Nanobody edits against a bacterial acylphosphatase

Target, bacterial acylphosphatase: MLKQVHLYIKGDVIGVGFRAWTKIQAKIIGVTGWVKNVHIHEDIYGTGGGVEAQIQGEEEKVKQIIELIKNGPPVSHVSGVQIFWQEPKEIFDEFKIVK

Starting nanobody, numbered sequentially along its chain: EVQLVESGGGLVQPGGSLRLSCAASGRNLAVTPQAWYRQAPGKGRELVAGILMNPGKSYADSVKGRFTISRDNAKNTLYLQMNSLRPEDTAVYYCVAPGRIAYPVARGQDRTKNYWGQGTLVTVSS

Predicted starting complex, target first:
């Protein structure tokens, strides 16, 4: 059954290859969705910006990429993640980096 | 942690209105996605309305035009204004907030599942 999560990722996560790394992990695990840098909403992300994502896939695969995202790529420092499980309304057929 | 307490449910005639409230405590949810779910007798929980940072607000087709979700950030409170109520709107209504992982954390303090309130009953009956 298709599951979806919306992620709000806080930390030293801008300019460290986070989006590209996430796309690679998504392709390896077999999930779809999108990831983008966010430079607004300092209350959520802090002053340096954050990363936002929506991820669709089989529940166990979605849980798997969430576990990877908790740590992020080398040189990044994830200080918090908000995780909102939601019903898929749009079907994603690939994993994209969004501006 | 986060605690969510719903209120404002009750008995109302068809065509009536109610306003549900969800007071949050333990953490300010001002810029946090939140949603209302409901569970009718003998049915599963279903999404009614959501406030998400992207795209903004969303509604189930069955409530579009009748229900309005809103949030008062100063009061840390989520609302659901329900107008033109119908018998099929009878359900327990739940307030929902996202799970959170904060670093550094002790093992077992992370929560990946959504937070749910206790619910408030809405009965629409003649």
């Amino acid at each position: 059954m298709l599951k979806q999560v919306h992620l709000y990722i806080k930390g030293d996560v801008i300019g460290v290859g986070f989006r590209a790394w996430t796309k690679i992990q998504a392709k390896i695990i077999g999930v779809t969705g999108w990831v983008k840098n966010v430079h607004i909403h300092e209350d959520i992300y802090g002053t340096g910006g954050g990363v936002e994502a929506q991820i669709q896939g089989e529940e166990e695969k979605v849980k798997q990429i969430i576990e990877l995202i908790k740590n992020g790529p080398p040189v990044s420092h994830v200080s918090g993640v908000q995780i909102f499980w939601q019903e898929p309304k749009e079907i994603f057929d690939e994993f994209k980096i969004v501006k | 942690e986060v605690q969510l307490v719903e209120s404002g449910g009750g008995l109302v005639q068809p065509g009536g209105s109610l306003r549900l409230s969800c007071a949050a405590s333990g953490r300010n949810l001002a810029v946090t996605p939140q949603a209302w779910y409901r569970q009718a007798p003998g049915k599963g929980r279903e999404l009614v309305a959501g406030i998400l940072m992207n795209p903004g607000k969303s509604y189930a087709d069955s409530v579009k035009g009748r229900f309005t979700i809103s949030r008062d950030n100063a009061k840390n409170t989520l609302y659901l204004q329900m107008n033109s109520l119908r018998p099929e709107d009878t359900a327990v209504y739940y307030c929902v907030a996202p799970g959170r992982i904060a670093y550094p954390v002790a093992r077992g303090q992370d929560r990946t599942k959504n937070y749910w309130g206790q619910g408030t009953l809405v009965t629409v009956s003649s």

All structures, and all judgments of whether an edit strengthens, weakens or preserves binding, are computed rather than measured.

1. Q: What happens if we change the binder's Thr32 to Ser, in CDR1? A: The model predicts a large loss of binding. Thr32 only grazes the target's Gln82, and with serine the nanobody cannot be placed reliably. So faint a contact does not explain why one methyl group matters this much.

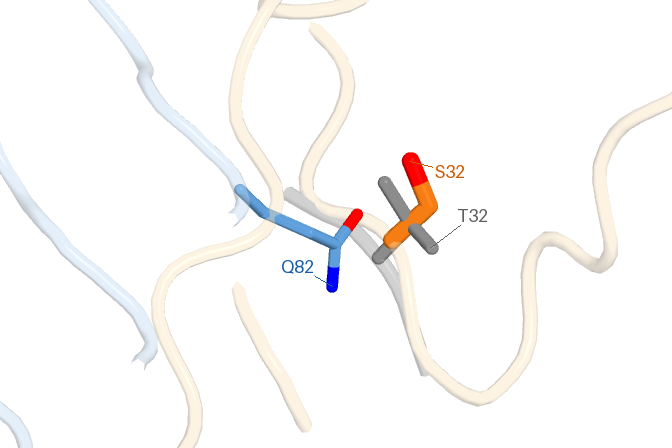
Thr32 to Ser, overlaid on the earlier pose near target Gln82, with the old side chain gray, the new one orange and target residues blue. In every panel, a dashed line is a polar contact in that particular model; the text follows the consensus of the predictions, so the two can differ.

2. Q: How about Gly99 to Val, in the binder's CDR3? A: This is expected to reduce affinity. Gly99 shares a backbone hydrogen bond with the target's Ile83, while the valine design has no dependable pose. A branched side chain may keep the two backbones apart.

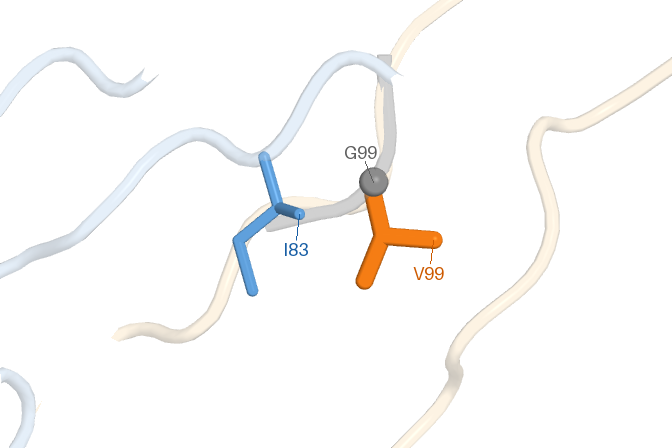
Gly99 to Val, beside target Ile83.

3. Q: What does Lys113 to Phe do in CDR3? A: The design is much less likely to bind, by the model. Lys113 merely brushes the target's Trp85, and the variant's position is uncertain. The contacts offer little explanation for the cost of trading a charge for a ring.

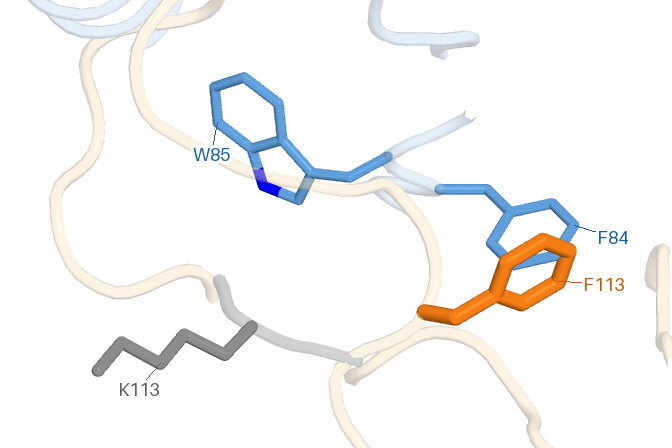
Lys113 to Phe, overlaid on the earlier pose near target Phe84 and Trp85.

4. Q: And next door, Thr112 to Ser? A: Predicted binding is greatly reduced. Thr112 rests against the target's Ile83 and hydrogen bonds through its backbone to target Trp85. The serine design cannot be placed with confidence, perhaps because it offers Ile83 less nonpolar surface.

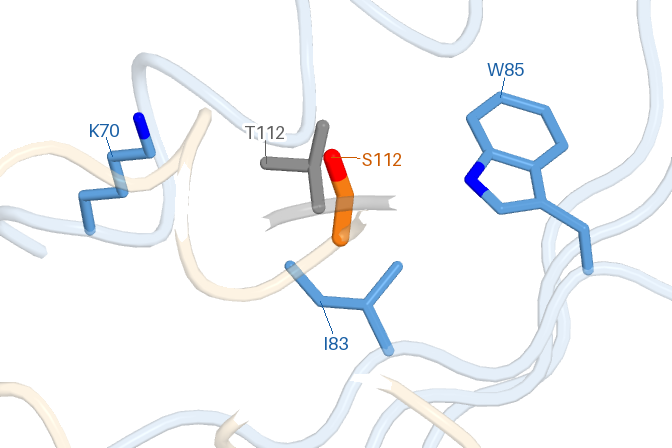
Thr112 to Ser, overlaid on the earlier pose near target Lys70, Ile83 and Trp85.

5. Q: What if we change the binder's Gly99 to Ile? A: This is predicted to impair binding severely. No reliable complex remains to show the backbone bond with target Ile83. Isoleucine is larger than valine and fares worse, which suggests crowding.

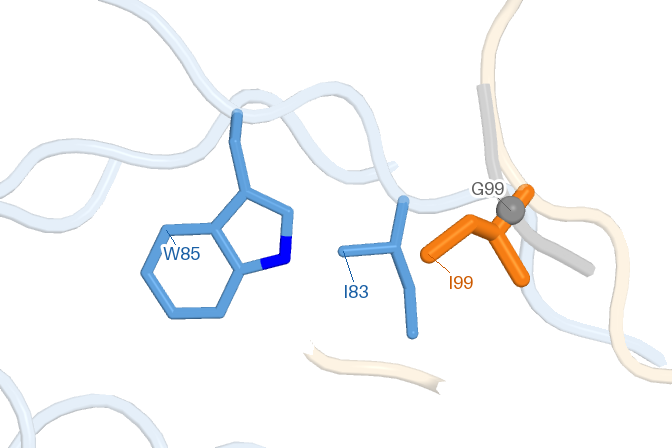
Gly99 to Ile, beside target Ile83 and Trp85.

6. Q: How does Tyr103 to Asn fare in CDR3? A: It is a large predicted loss. Tyr103 lies against the target's Lys70, Val78 and Ser79, and hydrogen bonds to the backbones of that lysine and serine. Asparagine, which leaves the pose unresolved, probably lacks the reach and broad face to cover this patch.

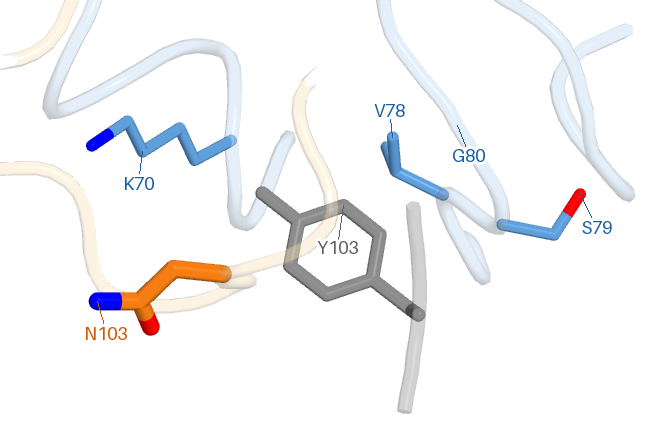
Tyr103 to Asn, overlaid on the earlier pose near target Lys70, Val78, Ser79 and Gly80.

7. Q: What follows from Ser58 to Leu, in CDR2? A: Affinity is expected to fall sharply. Ser58 has no consistent contact with the target and the variant has no trustworthy placement, so contacts cannot explain the result. The starting nanobody remains the best design so far.

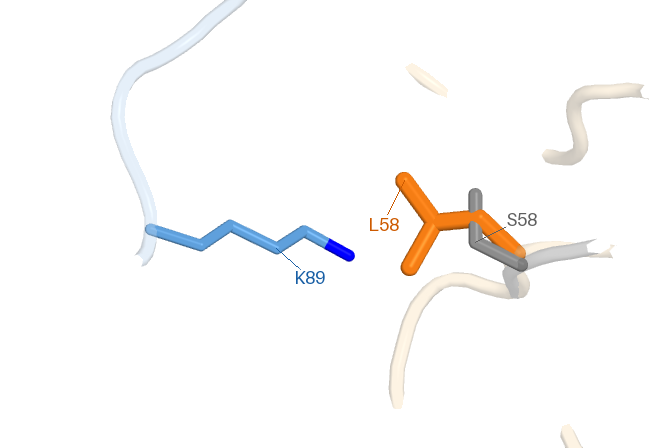
Ser58 to Leu, overlaid on the earlier pose, with target Lys89.

8. Q: What about Arg100 to Met, in CDR3? A: Predicted binding is improved, and the edit is carried forward. Arginine only skims the target's Val81 and Gln82, whereas methionine settles against Gln82. The backbone of binder Val31 gains a hydrogen bond to that glutamine, though binder Pro33 loses its contact with target Phe84. A flexible, uncharged side chain may fit more closely here because it is easier to withdraw from water.

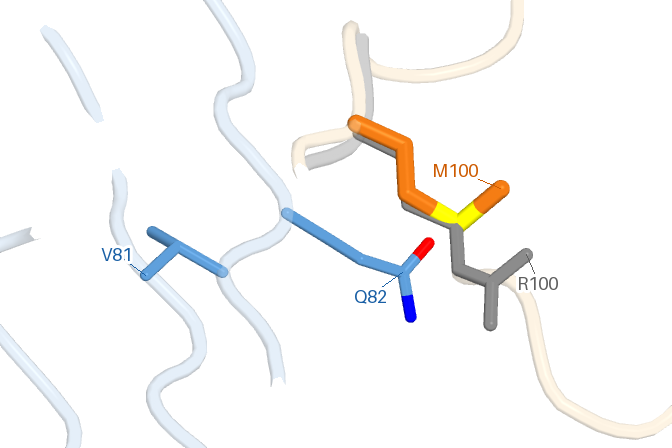
Arg100 to Met, beside target Val81 and Gln82.

9. Q: With Met100 in the binder, what does Thr112 to Leu do? A: It is expected to enhance affinity, giving a new best design so far. The backbone bond to target Trp85 survives, but packing against target Ile83 is lost. Elsewhere, binder Asn54 gains a hydrogen bond to target Glu52, and binder Ile101 and Tyr103 both close onto target Val81, while Tyr103 gives up its backbone bond with target Ser79. The benefit may come from a resettling of the interface, since leucine adds no contact itself.

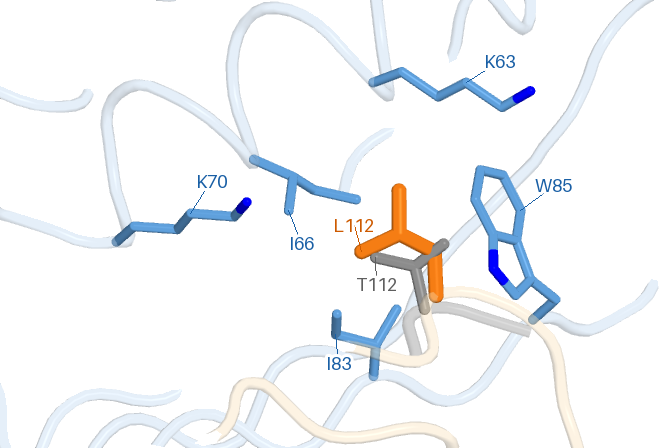
Thr112 to Leu, among target Lys63, Ile66, Lys70, Ile83 and Trp85.

10. Q: How does Thr32 to Ser fare in a binder carrying Met100 and Leu112? A: It is a predicted gain, and we keep it. By now Thr32 hydrogen bonds to the target's Gln82. Serine preserves that bond, and binder Arg27 gains one to the same glutamine. This edit was a large predicted loss in the first design, so its effect depends on the surrounding sequence. Perhaps, once CDR1 is anchored to Gln82, a smaller side chain lets it adjust without slipping away.

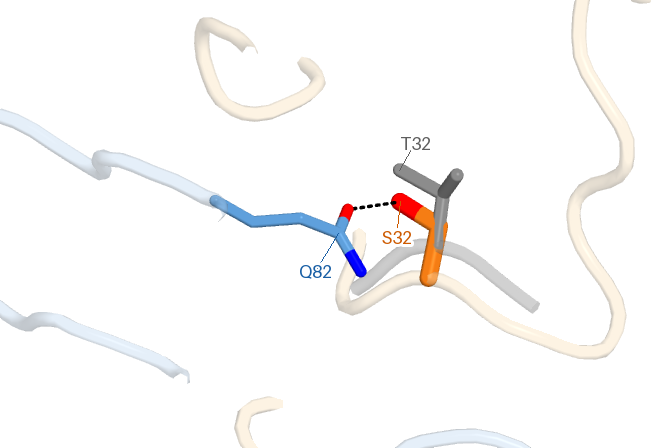
Thr32 to Ser, beside target Gln82.

11. Q: What happens with Ile101 to Met, in CDR3? A: The model finds this far less likely to bind than the best design so far. Ile101 nestles among the target's Lys70, Val81 and Ile83, and pairs its backbone with that valine. Methionine yields no convincing complex, suggesting that the site needs a compact, branched shape as well as hydrophobicity.

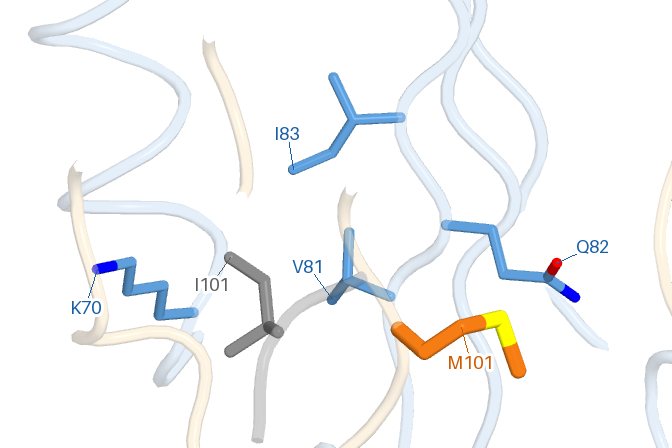
Ile101 to Met, overlaid on the earlier pose near target Lys70, Val81, Gln82 and Ile83.

12. Q: And Asn114 to Trp, further along CDR3? A: Predicted binding drops steeply. Asn114 sits against the target's Phe84 and Trp85 and hydrogen bonds to the latter's backbone. The variant's placement is uncertain, and a bulky indole probably cannot reproduce the small amide's fit and bond.

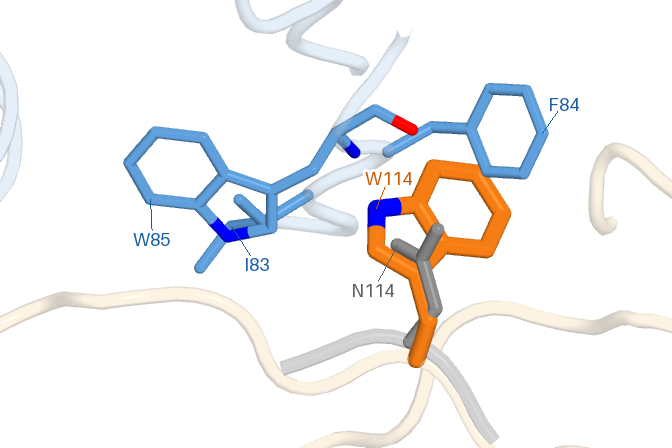
Asn114 to Trp, overlaid on the earlier pose near target Ile83, Phe84 and Trp85.

13. Q: What if we change the binder's Ile101 to Val? A: This is predicted to impair binding. Valine keeps the backbone bond with target Val81 and still touches both that residue and target Lys70, but the contact with target Ile83 disappears. Isoleucine's extra carbon appears to supply the necessary reach.

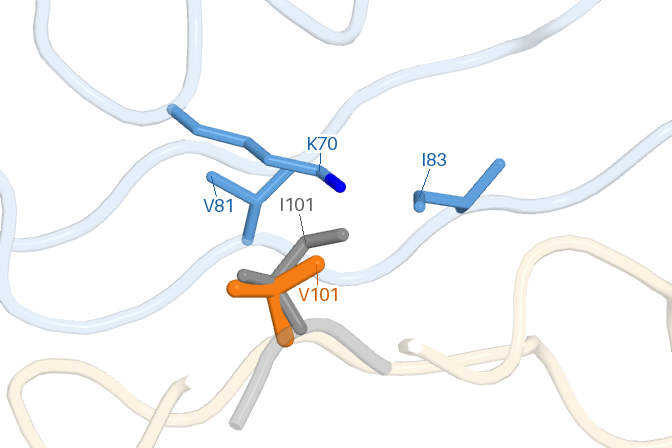
Ile101 to Val, beside target Lys70, Val81 and Ile83.

14. Q: How does the binder respond to Gly99 to Arg? A: The predicted loss is large. Glycine's backbone pairing with target Ile83 gives way to an unresolved pose. A flexible, charged side chain is disfavored along with the branched, nonpolar ones, so this position may need glycine's small size or its unusual backbone angles.

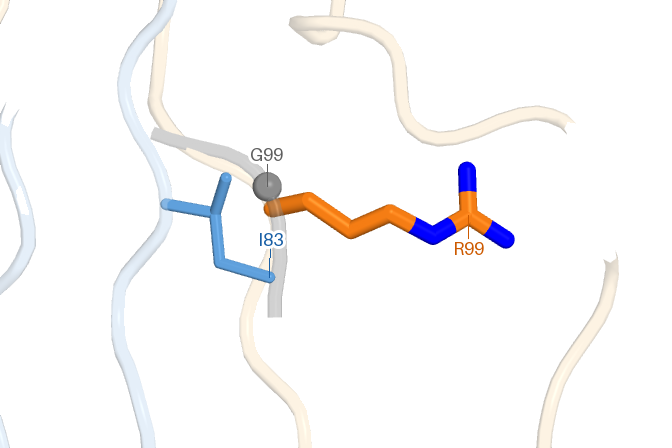
Gly99 to Arg, beside target Ile83.

15. Q: What comes of Ile101 to Asp in the binder? A: It is expected to reduce affinity greatly. Isoleucine contacts the target's Lys70, Val81 and Ile83, whereas the aspartate design finds no reliable position. Burying a charge beside the nonpolar residues probably costs more than any attraction to the lysine repays.

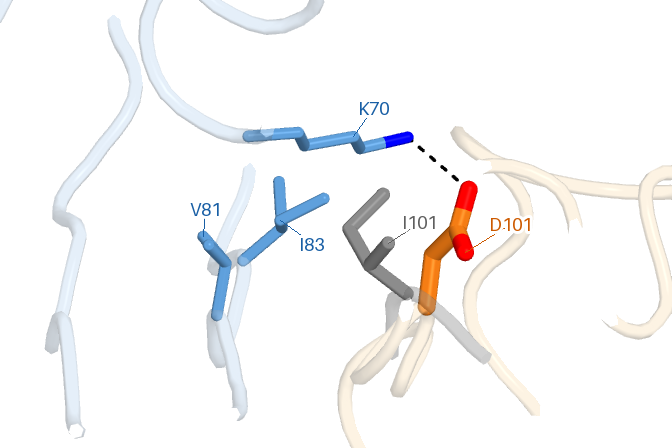
Ile101 to Asp, beside target Lys70, Val81 and Ile83.

16. Q: What about the binder's Tyr103 to Trp? A: Predicted binding is reduced. Tyrosine hydrogen bonds to the backbone of target Lys70 and lies along the target from Val78 through Val81. Tryptophan retains only the contact with target Ser79, adding a backbone bond there. It seems that a larger ring cannot replace tyrosine's hydroxyl and fit.

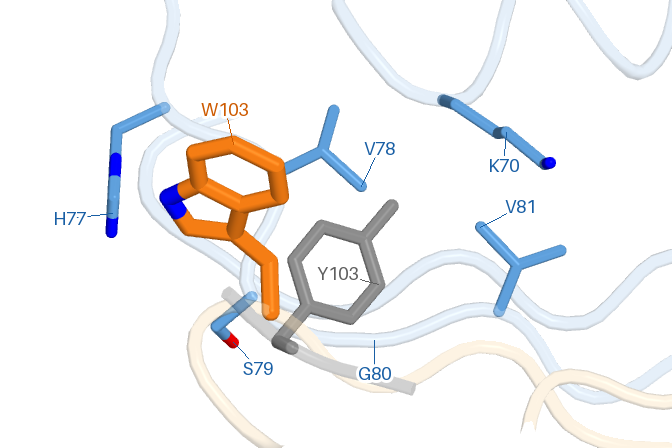
Tyr103 to Trp, beside target Lys70 and His77 through Val81.

17. Q: What does Ala35 to Phe do in CDR1? A: The design is much less likely to bind, by the model. Ala35 lightly touches the target's Phe84, and the variant cannot be positioned with any certainty. The added ring may crowd that phenylalanine or the binder residues around it.

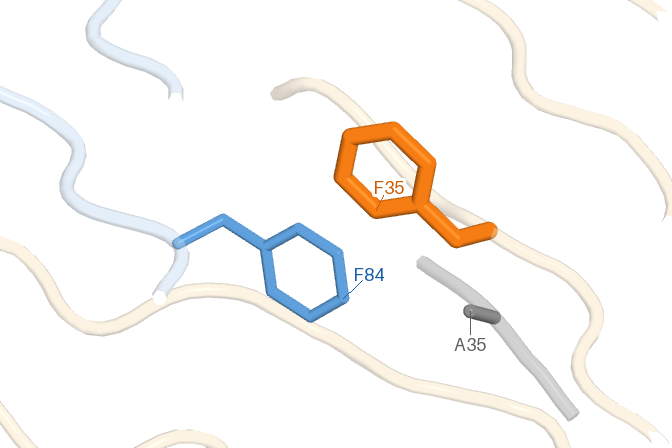
Ala35 to Phe, beside target Phe84.

The best design overall is the tenth, which combines Arg100 to Met, Thr112 to Leu and Thr32 to Ser, and is predicted to bind far better than the start.

Its sequence is: EVQLVESGGGLVQPGGSLRLSCAASGRNLAVSPQAWYRQAPGKGRELVAGILMNPGKSYADSVKGRFTISRDNAKNTLYLQMNSLRPEDTAVYYCVAPGMIAYPVARGQDRLKNYWGQGTLVTVSS

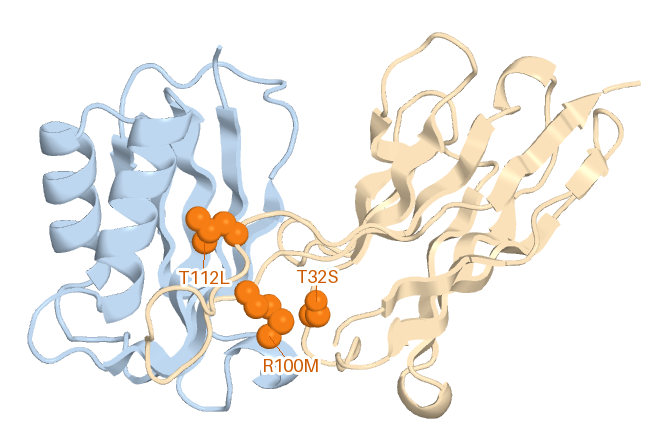
The final complex, with the target pale blue, the binder pale orange and side chains that differ from the start as orange spheres.

What, then, does this target want? The predictions favor a CDR3 that hydrogen bonds along the target's backbone at Val81, Ile83 and Trp85. In the binder, they favor glycine at 99 for close approach, isoleucine at 101 for branched nonpolar reach, tyrosine at 103 for its ring and hydroxyl, and asparagine at 114 for its compact amide. The binder's Leu52, Val96 and Pro98 also gather around target Phe84, though no edit tests them.

Around target Gln82, the model prefers uncharged methionine at binder position 100 and a small hydrogen-bonding serine at 32, the latter favored only in the design already carrying Met100 and Leu112. At binder position 112 it prefers leucine to the smaller, polar threonine and serine.

The predictions argue against a side chain at binder position 99, a charged, shorter or unbranched one at 101, and large rings at 35, 113 or 114. They also counsel care with residues such as the binder's Ser58, where an edit can carry a large predicted cost even without a lasting contact to lose.